The target is galectin-2-like isoform X1 from the lungfish Protopterus annectens, possibly a single domain of the full protein. The binder is a 119-residue nanobody, and both chains are numbered sequentially rather than by an antibody scheme.

Target sequence: MTLLLLLDKFEIVNIDIKPGTSLTFKGVPGSENRFAINLGKDSNNLALHFNPRFDENVVVCNSLHGGSWQSEQRERRMNFARSAVAKFSVHFRGDAFVVKMPDGSQIVFPNRHGYNSINYIAVRGGFKLTSFKFE

Starting nanobody: QVQLVESGGGLVQAGGSLRLSCAASGSIGRIVFMGWYRQAPGKQRELVATITSGGNTYYADSVKGRFTISRDNAKNTVYLQMNSLKPEDTAVYYCRHLVSRDGDYYPYWGQGTQVTVSS

The predicted pose of the binder on its target:
Amino acid sequence: MTLLLLLDKFEIVNIDIKPGTSLTFKGVPGSENRFAINLGKDSNNLALHFNPRFDENVVVCNSLHGGSWQSEQRERRMNFARSAVAKFSVHFRGDAFVVKMPDGSQIVFPNRHGYNSINYIAVRGGFKLTSFKFE
Amino acid sequence: QVQLVESGGGLVQAGGSLRLSCAASGSIGRIVFMGWYRQAPGKQRELVATITSGGNTYYADSVKGRFTISRDNAKNTVYLQMNSLKPEDTAVYYCRHLVSRDGDYYPYWGQGTQVTVSS
Repeated sequence: MTLLLLLDKFEIVNIDIKPGTSLTFKGVPGSENRFAINLGKDSNNLALHFNPRFDENVVVCNSLHGGSWQSEQRERRMNFARSAVAKFSVHFRGDAFVVKMPDGSQIVFPNRHGYNSINYIAVRGGFKLTSFKFE
Repeated sequence: QVQLVESGGGLVQAGGSLRLSCAASGSIGRIVFMGWYRQAPGKQRELVATITSGGNTYYADSVKGRFTISRDNAKNTVYLQMNSLKPEDTAVYYCRHLVSRDGDYYPYWGQGTQVTVSS
């Protein structure tokens, strides 16, 4: 039986991701200006919002606490191309997240909330996810 | 190896100010972010402020508007300006650096400096 993936609605709840875990995403950015990878406790409490923006030519990282966005970390580079297969990973180190981009470059984002586990994962916006793996 | 040395702690009356410094020495790779943490007696260590190599800052809600983190790249030093101090700011303050070297990341901690705010 072949299950078709819903490309704009990937969400995992009630998972228990510990420090030392790597999350690998493979897929294709579509025609939309932005997409995001959200990691946290739930949709209102994110340790990492990883948000490439084609319209600004920047990667934005932020955190979300009680539904309120915090301070942005902006990386003035775009390591993704529309309609090109992209493979990238997020490494949860405990004190930080390391995002390894398709070109081999990395972004480091502090674990601002001190979460000891990630229990919520979502892909949002214009990223057509074809593979997800954690190990 | 990187060694971190904090200074500037002490005893201060409520409403006063202190400036903490953290100087890094040794085989300093690329510093990715620097931060200040604190631990009050009987409590868990908490993040106070961070600054990334690109200048992005973050503050805990309890200190926002009163504390300012800054850095001097030439001296490999991070500062925490603490204004309008309150008794609840009493803690040991720890400096932390995350350093990138050869595609890997290395955390370093200072030994801590005591800040005591009297009423």

The site spans target strand residues Q73, R74, A96, V98, G104, Q106, V108 and P110, and loop residues Q70, S71, E72, R93, D95, R112 and H113. Every structure and binding outcome here is computed, not measured. The baseline is the best design so far, initially the starting nanobody, and all substitutions are in the binder.

## Trial 1: N56S and R96N

Scoring of N56S with R96N places predicted binding far below the baseline. In the baseline, CDR2 residue N56 lies against target Q73, and CDR3 residue R96 forms a salt bridge with target D95. The variant has no reliable pose. Neutral asparagine cannot keep that charge pair, a plausible cost, though neither substitution is tested alone.

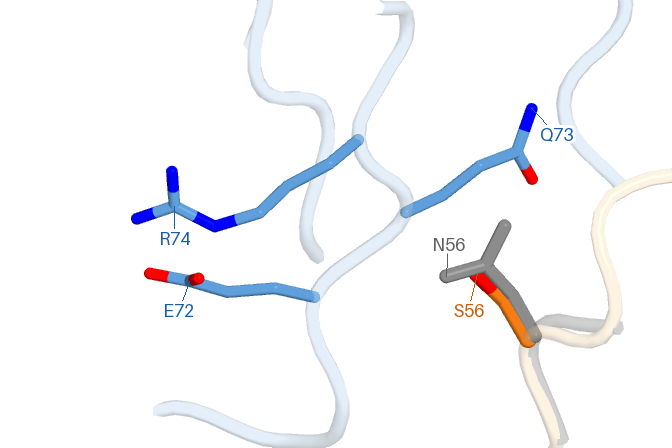
N56S is overlaid on the earlier pose near target E72, Q73 and R74, with the old side chain gray, the new one orange and target residues blue. Here and below, any dashes link polar atoms that lie close in one sampled model; the text goes by what most predictions agree on, which may be fewer bonds.

## Trial 2: N56V and P107L

With N56V and P107L, predicted binding gets much worse, and the model cannot place the binder confidently. Valine puts a branched, nonpolar group where N56 meets target Q73. P107 in CDR3 only grazes target D95, so replacing it may matter more for loop shape than for contact.

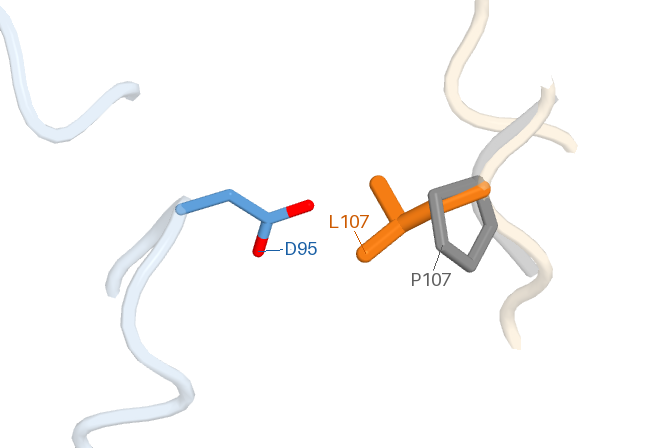
P107L is overlaid on the earlier pose near target D95.

## Trial 3: Y58F and G103L

Computationally, the binder carrying Y58F and G103L binds less favorably than the baseline. Y58 in CDR2 rests against target Q70 and R112, while G103 in CDR3 makes no consistent contact. The variant's pose is uncertain, and either the lost hydroxyl or the lost glycine flexibility could be responsible.

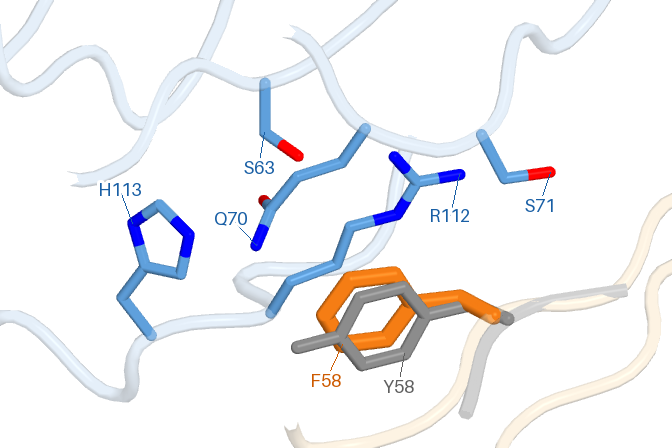
Y58F is shown with target Q70, S71 and R112.

## Trial 4: Y58R and D104Q

Y58R with D104Q ranks far below the baseline in predicted binding, with no dependable pose. Both substitutions look electrostatically unhelpful: arginine brings positive charge to where Y58 meets target R112, and glutamine removes the charge that pairs CDR3 residue D104 with target R93.

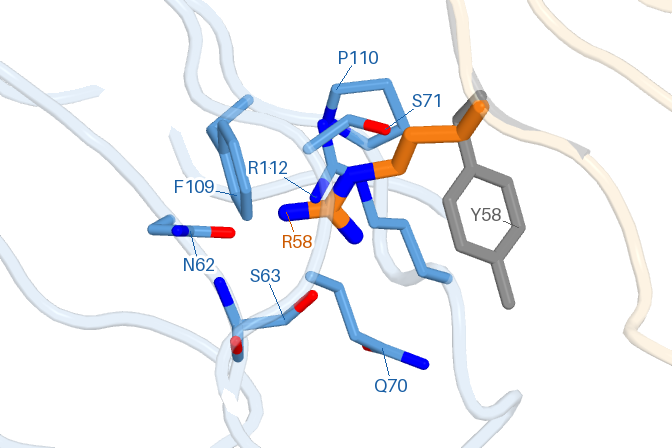
Y58R is overlaid on the earlier pose near target Q70, S71 and R112.

## Trial 5: F33Y and Y105P

When it comes to F33Y and Y105P, modelled binding gets much worse. F33 in CDR1 covers target V108 and P110. Y105 in CDR3 lies across target V98, Q106 and V108, and hydrogen-bonds to Q106 and, through its backbone, to R93. No trustworthy pose emerges. Proline, which restricts the backbone and has no amide hydrogen, is the likelier culprit.

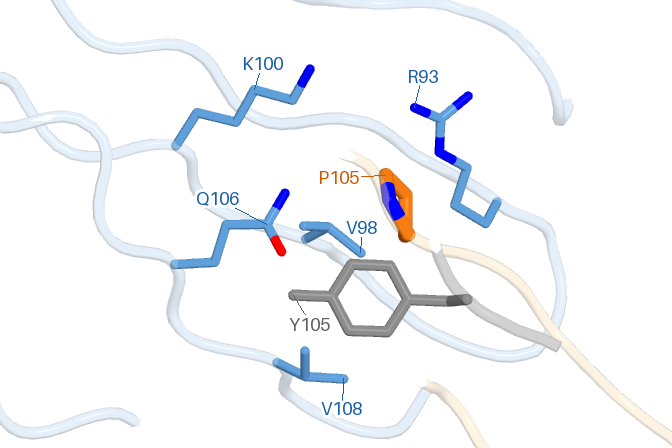
Y105P is shown with target R93, V98, Q106 and V108.

## Trial 6: F33I and Y58D

Computationally, the binder carrying F33I and Y58D binds far less favorably than the baseline and finds no clear pose. It loses the aromatic rings that cover target V108 and P110 on one side and Q70 and R112 on the other. Aspartate could in principle pair with R112, but nothing suggests that this compensates.

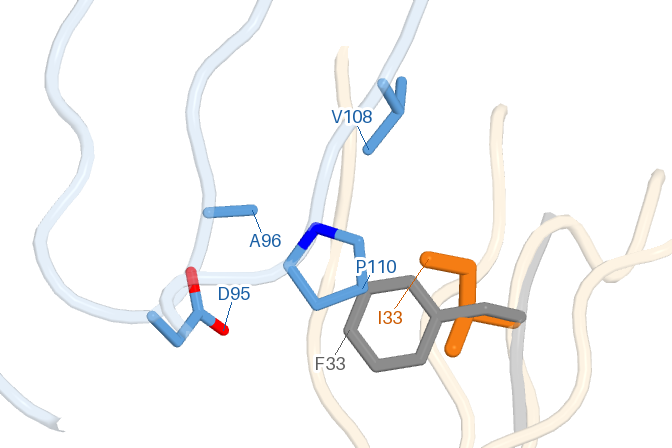
F33I is overlaid on the earlier pose near target V108 and P110.

## Trial 7: N56S and L98Y

Scoring of N56S with L98Y places predicted binding above the baseline. S56 keeps the contact with target Q73 and adds a hydrogen bond to the backbone of R74. In CDR3, L98 only skims target D95, A96 and V108, whereas Y98 hydrogen-bonds to D95 and sits against the other two. A ring with a polar tip seems well suited to this mixed patch.

Binder T52 also gains contact with target Q73, while binder V32 loses V108. Both substitutions carry forward and share the credit. Since N56S is tolerated here, R96N becomes the stronger suspect in trial 1.

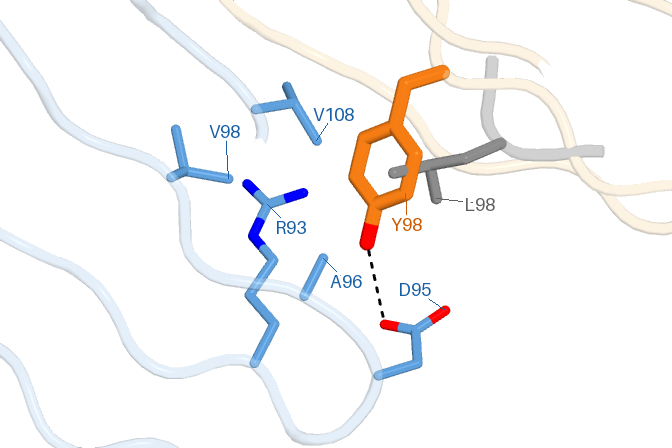
L98Y is shown with target D95, A96 and V108.

## Trial 8: T52N and T57H

With T52N and T57H in CDR2, predicted binding stays about where it was. N52 only brushes target Q73 and E75, where threonine sat against Q73, and H57 is as marginal to target S71 as T57 was. Binder Y105 regains contact with target V98. Neither new side chain engages firmly, and neither is kept.

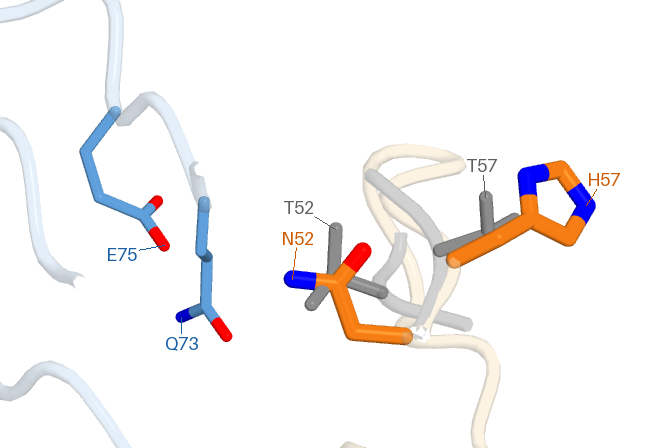
T52N and T57H are shown with target Q73 and E75.

## Trial 9: F33Y and Y98R

Computationally, the binder carrying F33Y and Y98R binds far less favorably than the baseline, and its pose is unresolved. F33Y adds a hydroxyl to the ring over target P110. Y98R removes the ring lying on target A96 and V108 and brings positive charge near R93, which may outweigh any attraction to D95.

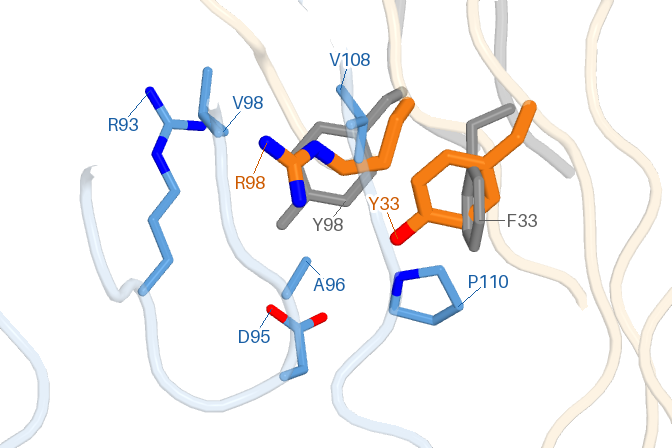
Y98R and F33Y are overlaid on the earlier pose near target R93, D95, V108 and P110.

## Trial 10: T52H and Y98R

T52H with Y98R falls far below the baseline in predicted binding, again without a reliable pose. Histidine is bulkier than the threonine touching target Q73 and may fit poorly. Still, a second large drop with a different partner points toward Y98R.

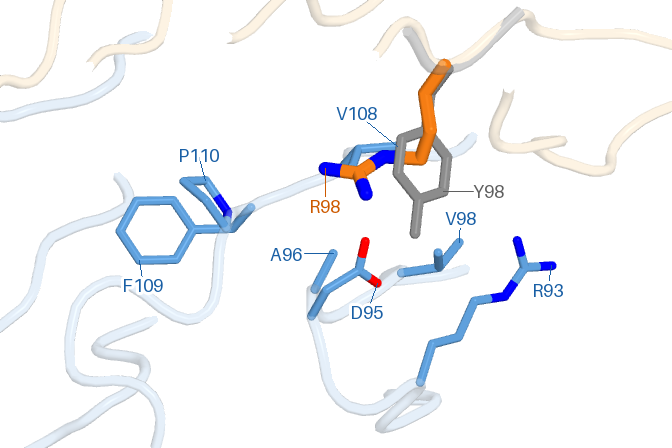
Y98R is overlaid on the earlier pose near target R93, D95, A96 and V108.

## Trial 11: R96G and Y98L

For R96G and Y98L, modelled binding gets much worse, and the binder cannot be placed with confidence. Glycine removes R96's salt bridge to target D95, and leucine removes Y98's hydrogen bond to the same residue. Losing both links to that aspartate plausibly unmoors CDR3.

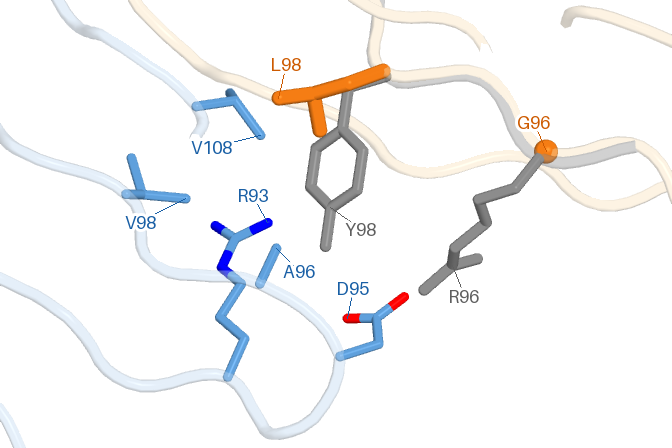
Y98L and R96G are overlaid on the earlier pose near target D95, A96 and V108.

## Trial 12: Y98T and D104E

Computationally, the binder carrying Y98T and D104E binds less favorably than the baseline. The longer E104 forms a salt bridge with target R93, which D104 now only grazes. T98, however, appears too short to hold Y98's contacts with target D95, A96 and V108, and binder S56 loses its bond to the target backbone. The new charge pair and some recovered packing elsewhere apparently cannot cover these losses.

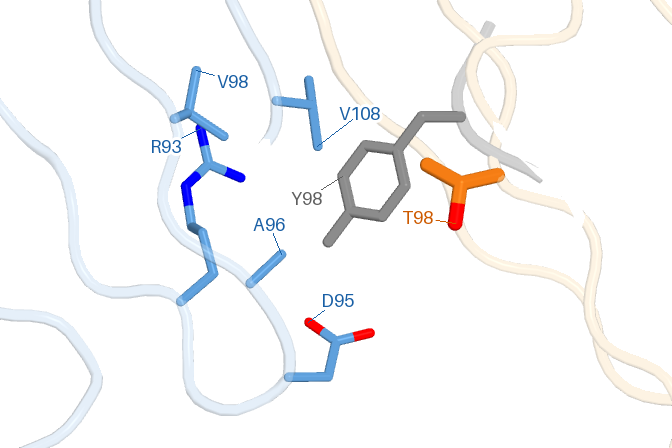
Y98T is shown with target D95, A96 and V108.

## Trial 13: V32I and F33Y

Scoring of V32I with F33Y places predicted binding far above the baseline. In CDR1, V32 has no consistent contact, but the longer I32 reaches target Q106 and V108. Y33 covers both V108 and P110, where F33 retained only P110. Binder L47 also reaches P110 and binder S100 hydrogen-bonds to Q106, while Y105 shifts from target Q106 and V108 toward R93.

Fuller coverage of this largely nonpolar patch probably explains the gain, and both substitutions carry forward. The drops in trials 5 and 9 now look attributable to F33Y's partners.

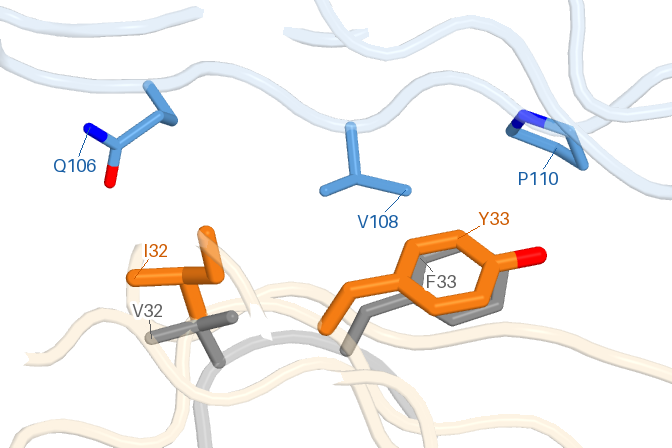
F33Y and V32I are shown with target Q106, V108 and P110.

## Trial 14: S56G and Y58R

With S56G and Y58R, predicted binding gets much worse, leaving no credible pose. Glycine removes the side chain that touches target Q73 and probably the bond to the R74 backbone. As in trial 4, arginine replaces the ring next to target R112, where like charges may repel.

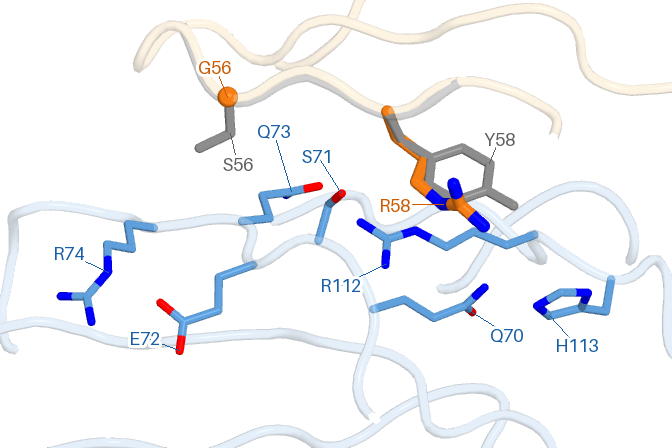
Y58R and S56G are overlaid on the earlier pose near target Q73, R74 and R112.

## Trial 15: T57I and Y105V

Computationally, the binder carrying T57I and Y105V binds more favorably than the baseline. I57, like threonine, scarcely meets target S71. V105 rests against target Q106 in place of tyrosine's contacts with R93 and V98, and binder S100 loses its bond to Q106. These contacts do not explain the gain, though a smaller residue may let CDR3 settle better. Both substitutions carry forward.

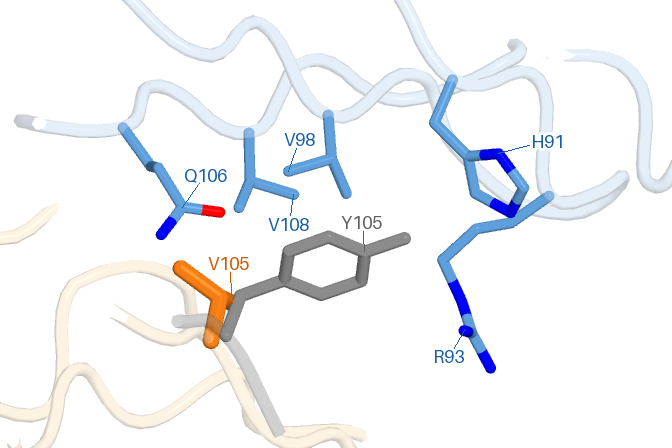
Y105V is shown with target R93, V98 and Q106.

## Trial 16: Y98R and P107G

Y98R with P107G ranks far below the baseline in predicted binding. Y98 hydrogen-bonds to target R93 and D95 and lies against R93, A96 and V108. R98 forms a salt bridge with D95, but loses that packing and sits near the like-charged R93. G107 gives up proline's contact with R93 and may loosen the loop, and binder G103 loses its backbone bond to target Q106. Every design containing Y98R has dropped sharply, though always with a second substitution.

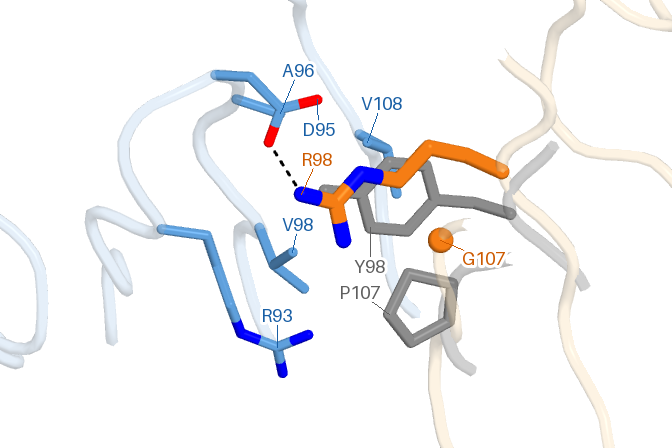
Y98R and P107G are shown with target R93, D95, A96 and V108.

## Trial 17: Y58L and Y98F

When it comes to Y58L and Y98F, modelled binding gets much worse. L58 touches target S71, Q73, F109, P110 and R112, where Y58 touched only R112. F98 keeps the ring's packing and adds target V98, but cannot hydrogen-bond to R93 or D95. Binder T50 loses target P110, while new hydrogen bonds appear elsewhere. Broader contact does not help here, perhaps because the charged pair has lost its hydroxyl partner, although Y58L may also contribute.

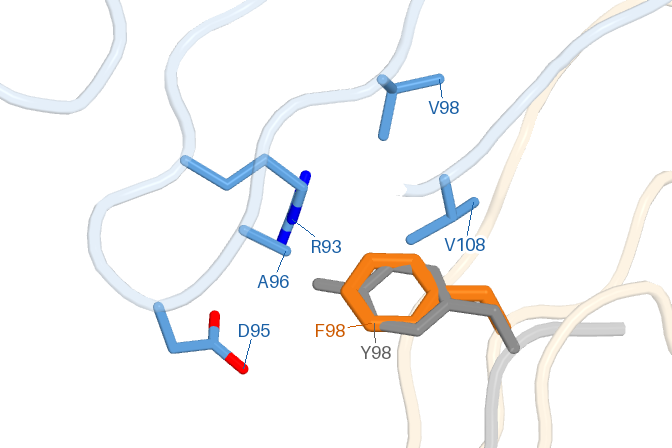
Y98F is shown with target R93, D95, A96, V98 and V108.

## The final design

The best design comes from trial 15 and carries V32I, F33Y, N56S, T57I, L98Y and Y105V. Its modelled interface is confident, and its predicted binding is far better than that of the starting nanobody.

Final nanobody: QVQLVESGGGLVQAGGSLRLSCAASGSIGRIIYMGWYRQAPGKQRELVATITSGGSIYYADSVKGRFTISRDNAKNTVYLQMNSLKPEDTAVYYCRHYVSRDGDVYPYWGQGTQVTVSS

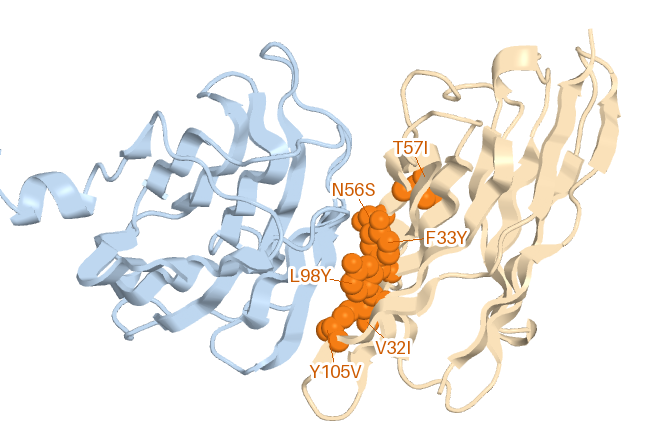
The final complex is shown with the target pale blue, the binder pale orange and the side chains that differ from the start as orange spheres.

## What this target wants

The predictions favor tyrosine at binder position 98, with its ring on target A96 and V108 and its hydroxyl between R93 and D95. Beside it they favor keeping binder R96 for its salt bridge to D95, despite its closeness to R93. Target V108 and P110 suit nonpolar and aromatic cover, supplied by binder I32 and Y33 with support from L47 and T50.

In CDR2, the favored arrangement is small polar T52 and S56 at target Q73, with S56 bonding to the R74 backbone, and Y58 against R112. Position 57 makes little contact. In CDR3, compact V105 suffices at target Q106, with binder G103 and P107 retained.

Because substitutions come in pairs, individual effects remain inferences. With that limit, the predictions disfavor arginine at binder positions 58 and 98, near the target's own arginines, as well as proline at 105, removal of the charge at 96, and replacement of either Y58 or Y98, even when the replacement touches more of the target.